# Mutating a nanobody against a phage head closure protein

The target is a phage head closure protein from Bacillus infantis.

Target sequence: MNDILLFPSIVTVEDDLGQTEEIETYSNRVFCEKRPIAQTEFYQAGQAGIKPSRLLVVSVFDYSSQEKLMYNGKEYSVYRIYERPDDKVELYCEVRAGG

Starting nanobody, numbered sequentially along the chain: EVQLVESGGGLVQAGGSLGLSCSASGLDFSSTAMGWYRQAPGKQREFVARIFSRGKAGYADTVKGRFTISRDNAKNTVYLQMNSLKPEDTAVYYCSSGAGIRGGYWGQGTLVTVSS

All structures and binding effects described here are predicted by computation, not measured.

1. The first mutant is p.Ile101Ser, in CDR3, where the isoleucine only grazes the target's Gln44 and Arg80. The predicted effect is positive, and this becomes the best design so far. Ser101 forms a main-chain hydrogen bond with target Tyr79, and the binder's Arg102 settles against Ile50. A smaller residue probably lets the loop approach the target's strand.

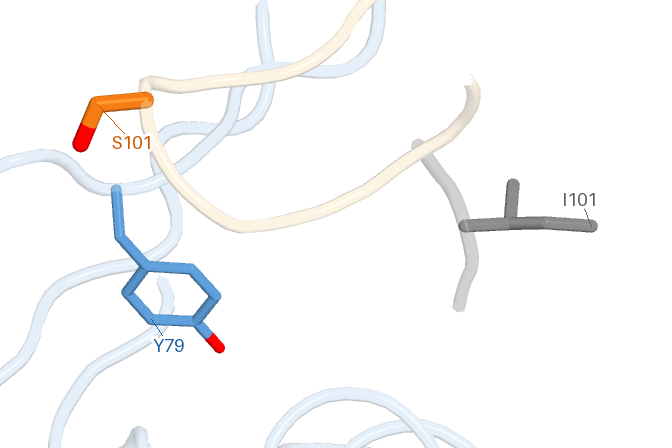
p.Ile101Ser near target Tyr79, with the old binder superposed on the new pose, the old side chain gray, the new one orange and target residues blue. Dashes in these pictures mark polar contacts in a single prediction; a bond that most other predictions lack is treated as absent in the text.

2. In CDR2, p.Ser53Tyr replaces a serine that hydrogen-bonds to target Glu83 through both backbone and side chain. The mutation is predicted to be severely damaging and is dropped. No reliable binding mode emerges, perhaps because the ring cannot fit where the small hydroxyl sits.

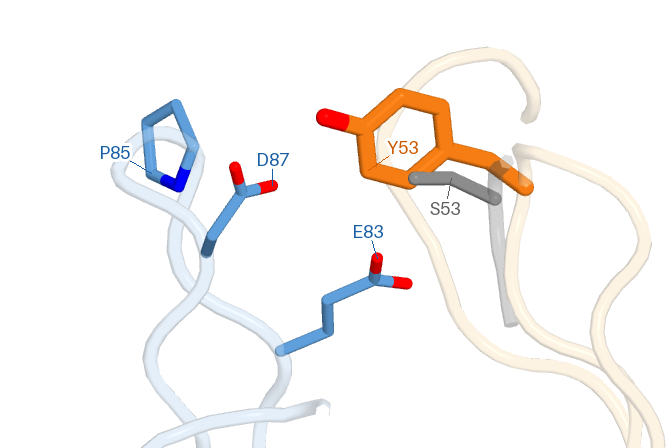
p.Ser53Tyr superposed on the earlier pose, with target Glu83, Pro85 and Asp87.

3. p.Thr32Ser removes a methyl group from a CDR1 residue that just brushes target Glu83. The mutant is predicted to bind much more tightly and is carried forward. Ser32 itself still only brushes Glu83. Elsewhere, the binder's Ser101 now hydrogen-bonds to the backbone of Val78, its Lys56 trades a hydrogen bond to Phe61 for packing, and its Phe47 leaves Glu67. The benefit seems indirect, and the local contacts do not explain its size.

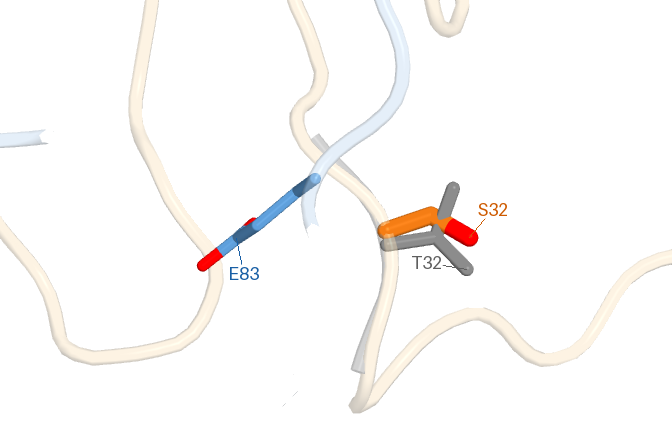
p.Thr32Ser beside target Glu83.

4. Gly98 in CDR3 pairs its backbone with that of target Ile81, and p.Gly98Glu gives it an acidic side chain. The predicted effect is negative, so glycine stays. Glu98 rests against Ile81 without the main-chain bond, and the binder's Lys56 comes off Phe61. The side chain likely holds the two backbones apart.

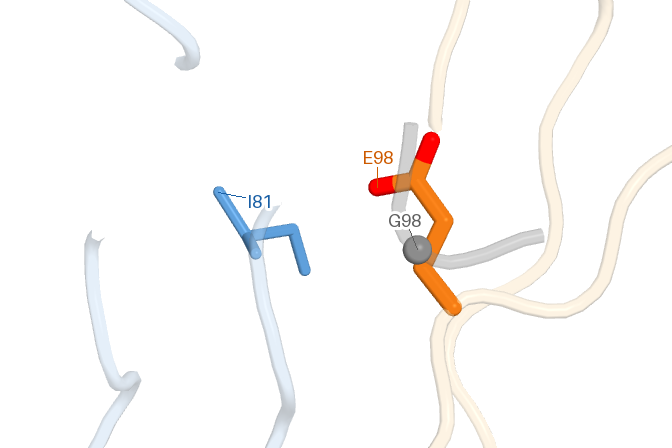
p.Gly98Glu beside target Ile81.

5. p.Gly103Pro alters another CDR3 glycine, this one bonded to the main chain of target Tyr79. The mutant is predicted to bind far more weakly and is set aside. The binder shifts, Pro103 merely skims Gln44, and the backbone bonds from its Gly100 and Ser101 also disappear. Proline is rigid and has no amide hydrogen, and either property could disrupt the pairing.

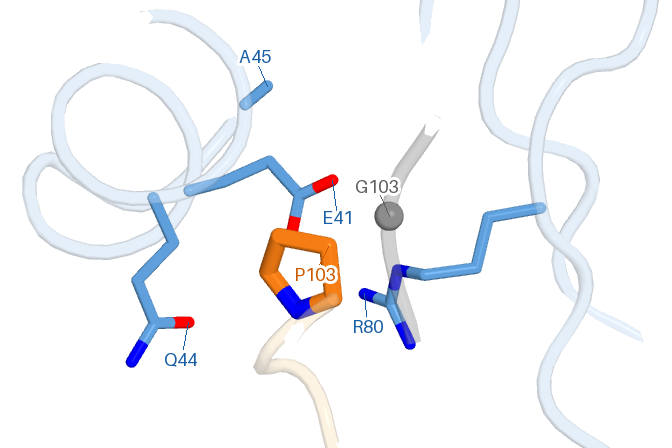
p.Gly103Pro with target Glu41, Gln44, Ala45 and Arg80, the old binder superposed on the new pose.

6. The binder's Gly100 also bonds to the main chain of target Tyr79, and p.Gly100Glu replaces it. The predicted effect is strongly negative, and the glycine is kept. In a displaced pose, the backbone of Glu100 bonds to Arg80 instead, while Gly98 and Ser101 lose their pairing with Ile81 and Val78. This stretch of CDR3 appears to depend on glycine's compactness or flexibility.

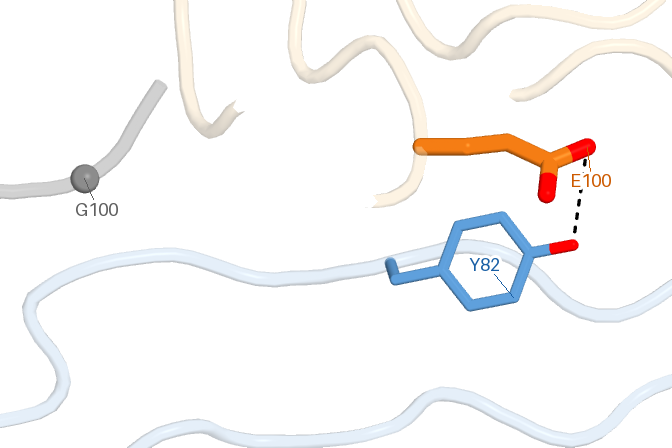
p.Gly100Glu near target Tyr82, the old binder superposed on the new pose.

7. p.Phe52Tyr adds a hydroxyl to a CDR2 ring nestled among the target's Val60, Tyr63, Glu83 and Val89. This is predicted to be highly damaging, and phenylalanine remains. The complex cannot be modelled with confidence, which suggests that this largely hydrophobic site has no room or partner for the hydroxyl.

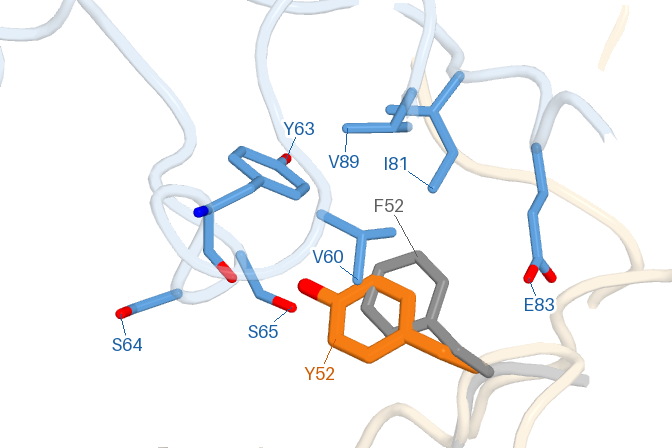
p.Phe52Tyr superposed on the earlier pose, with target residues including Val60, Tyr63, Glu83 and Val89.

8. p.Phe52Leu puts a smaller, aliphatic side chain into the same site. Much weaker binding is predicted, and the mutant is discarded. Leu52 reaches Tyr63 and Glu83 but neither valine. The binder moves, gaining some contacts but losing the hydrogen bonds from its Arg50 to Ser65 and from its Lys56 to Val60. Taken with the tyrosine result, this suggests that the site selects for phenylalanine's shape as well as its hydrophobicity.

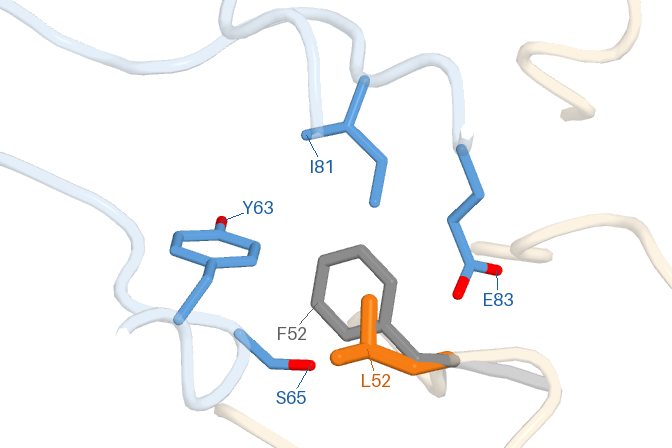
p.Phe52Leu with target Tyr63, Ser65, Ile81 and Glu83, the old binder superposed on the new pose.

9. p.Gly58Asp changes a CDR2 glycine that has no lasting contact with the target. It is predicted to be advantageous and gives the new best design so far. Asp58 lies against target Ser64 and Ser65 and hydrogen-bonds to both the backbone and the hydroxyl of Ser65, although the binder's Phe52 slips off Val89. A short polar side chain seems well matched to this polar loop.

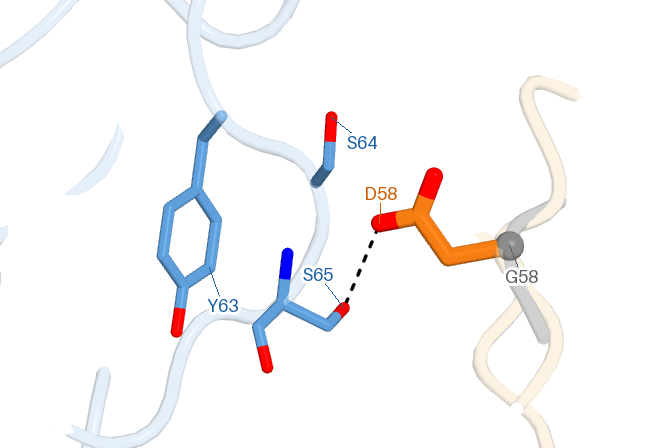
p.Gly58Asp with target Tyr63, Ser64 and Ser65.

10. p.Asp58Tyr exchanges that aspartate, with its bonds to target Ser65, for an aromatic residue. The mutant is predicted to bind more weakly, so aspartate stays. Tyr58 leans on Tyr63 and Ser64 without bonding to Ser65, and the binder's Lys56 loses its hold on Val60, Phe61 and Tyr63. The ring probably crowds the lysine out.

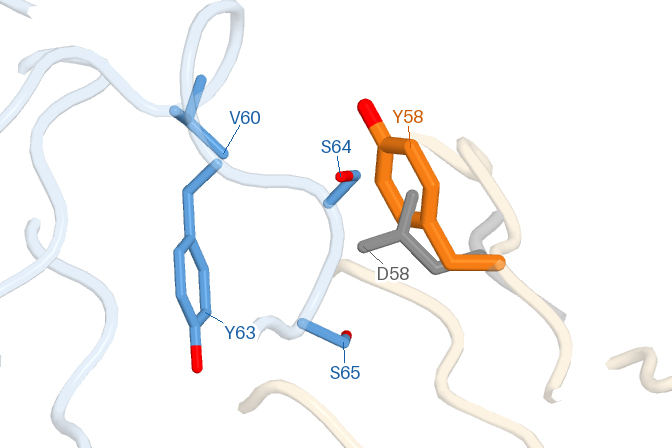
p.Asp58Tyr with target Val60, Tyr63, Ser64 and Ser65.

11. p.Asp58Asn replaces the same Ser65-bonded carboxylate with an amide. The change is predicted to be tolerated, with essentially no gain or loss, and Asp58 is retained. Asn58 reproduces the aspartate's contacts, so size and hydrogen bonding appear to matter here more than charge.

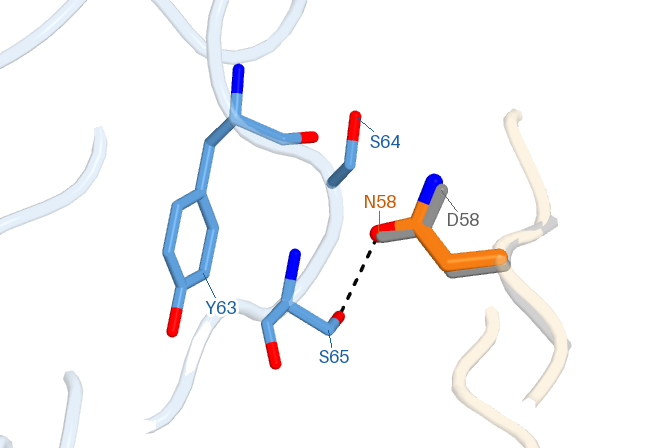
p.Asp58Asn with target Tyr63, Ser64 and Ser65.

12. Arg102 in CDR3 forms a salt bridge with target Glu94, bonds to the backbone of Gly49 and lies against Ile50; p.Arg102Leu makes it nonpolar. The predicted effect is negative, and arginine is kept. Leu102 sits instead against Gln44, Ala45 and Tyr79, while the binder's Gly100 and Ser101 lose their main-chain pairing. The arginine's polar contacts may help hold the whole loop in place.

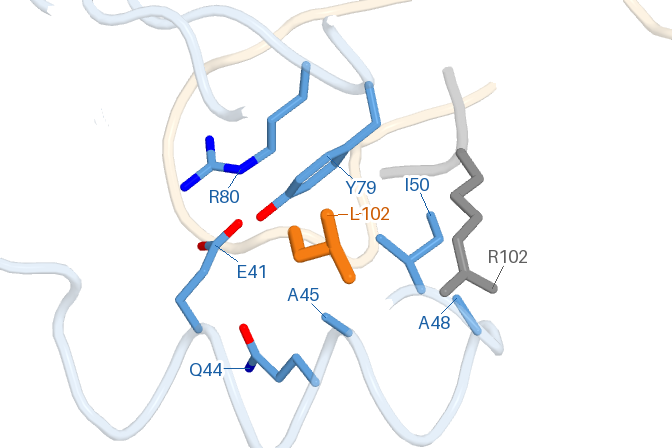
p.Arg102Leu with target residues including Gln44, Ala45, Ile50 and Tyr79, the old binder superposed on the new pose.

13. p.Ala99Phe enlarges a CDR3 residue in light contact with target Tyr79, Arg80 and Ile81. It is predicted to be very damaging and is not adopted. Phe99 contacts Tyr63, Tyr79 and Ile81 and pairs with the Tyr79 backbone, but the pose changes, breaking the bonds from the binder's Ala33 to Glu83 and from its Gly98 to Ile81. The ring seems to fit only by displacing more valuable contacts.

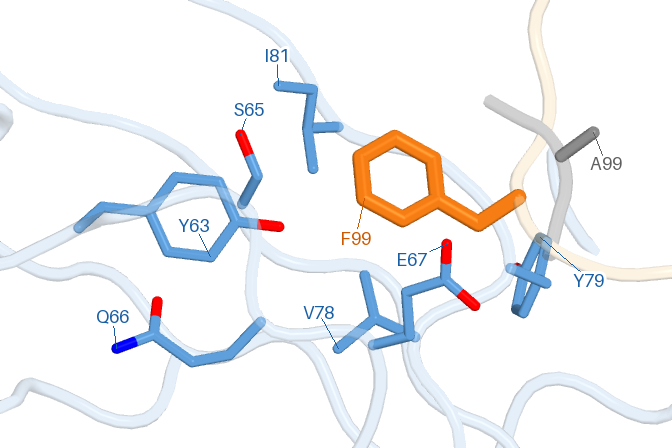
p.Ala99Phe with target residues including Tyr63, Tyr79 and Ile81, the old binder superposed on the new pose.

14. In CDR1, p.Ala33Tyr replaces an alanine whose backbone hydrogen-bonds to target Glu83. The predicted effect is strongly negative, so alanine remains. Tyr33 lies on Ile81 and bonds to its backbone, while the binder's Gly98, Ser101 and Gly103 all lose their main-chain pairing. The tyrosine probably competes with CDR3 for the same strand.

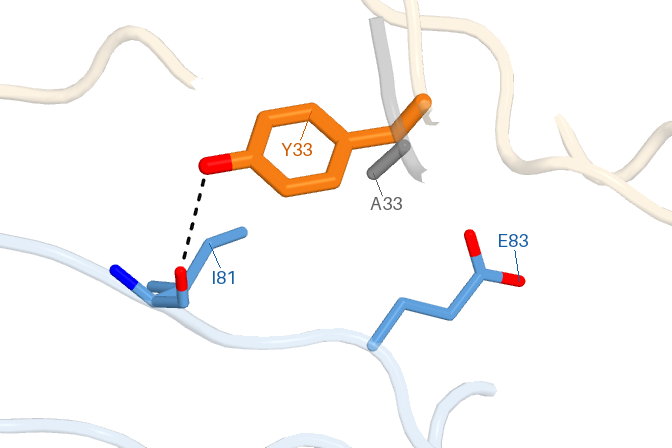
p.Ala33Tyr with target Ile81 and Glu83.

15. p.Arg50Gln shortens and neutralizes a CDR2 residue that hydrogen-bonds to target Ser65 and rests on Ile81. The predicted effect is neutral, and the best design so far keeps its arginine. Gln50 preserves the Ser65 bond but leaves Ile81, which the binder's Phe52 now touches along with Val89. The positive charge looks dispensable.

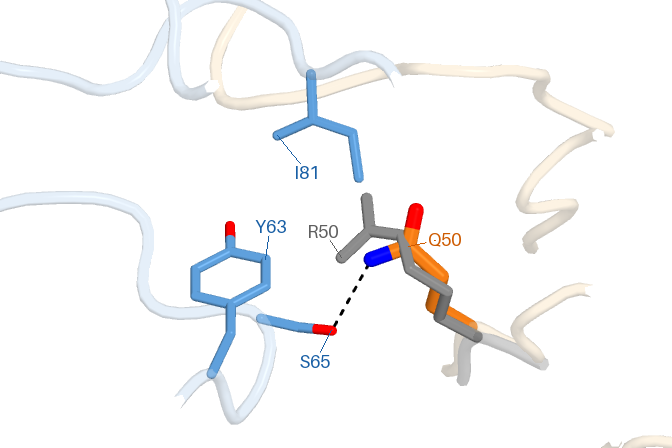
p.Arg50Gln with target Tyr63, Ser65 and Ile81.

16. p.Ser101Met revisits the CDR3 serine, whose main chain and hydroxyl both bond to the backbone of target Val78. Weaker binding is predicted, and serine stays. Met101 gives up those bonds and lies against Glu67. As with the original isoleucine, a larger nonpolar side chain seems ill suited to close backbone pairing.

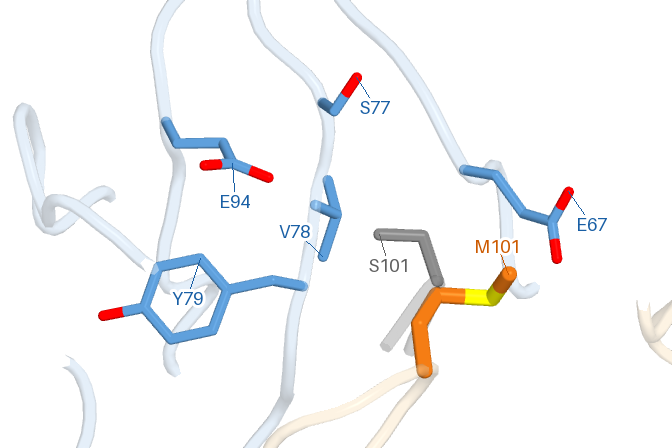
p.Ser101Met with target Glu67, Ser77, Val78, Tyr79 and Glu94.

17. p.Ser53His puts an imidazole in place of the CDR2 serine bonded to target Glu83. The mutation is predicted to be severely damaging and is rejected. As with tyrosine, no dependable pose is found. Both rings can donate a hydrogen bond, so their bulk is the likelier problem.

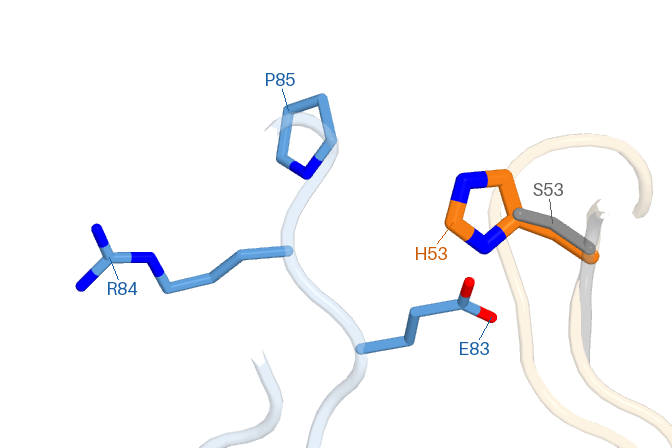
p.Ser53His superposed on the earlier pose, with target Glu83, Arg84 and Pro85.

The best design overall is mutant 9, p.Thr32Ser/p.Gly58Asp/p.Ile101Ser relative to the start. Its interface is modelled with confidence, and it is predicted to bind much more tightly than the starting nanobody.

Final sequence: EVQLVESGGGLVQAGGSLGLSCSASGLDFSSSAMGWYRQAPGKQREFVARIFSRGKADYADTVKGRFTISRDNAKNTVYLQMNSLKPEDTAVYYCSSGAGSRGGYWGQGTLVTVSS

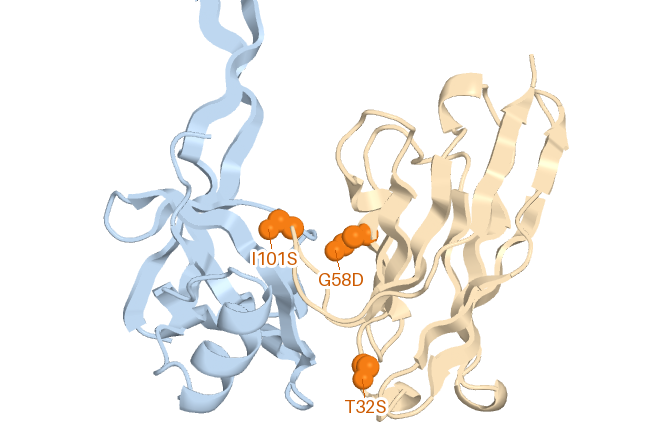
The final complex, with the target pale blue, the binder pale orange and the side chains that differ from the start as orange spheres.

For this target, the predictions favor a compact CDR3 that pairs its backbone with the strand from Val78 to Ile81. That means glycine at binder positions 98, 100 and 103, alanine at 99 and serine at 101, with Arg102 reaching target Glu94. In CDR1, serine is preferred to threonine at 32, and a small Ala33 bonds to target Glu83 through its backbone.

In CDR2, the predictions favor phenylalanine at 52 against the target's Val60 and Tyr63, and serine at 53 for Glu83. Target Ser65 is best served by polar partners: aspartate or asparagine at 58, and arginine or glutamine at 50. The binder's Arg54 pairs with Asp87 and its Lys56 contacts Val60, Phe61 and Tyr63, though neither was mutated. The changes to avoid are rings at 33, 53, 58 or 99, tyrosine or leucine at 52, nonpolar residues at 101 or 102, and glutamate or proline in place of the CDR3 glycines, since any new contacts they make tend to come at the expense of the hydrogen bonds already holding the modelled interface together.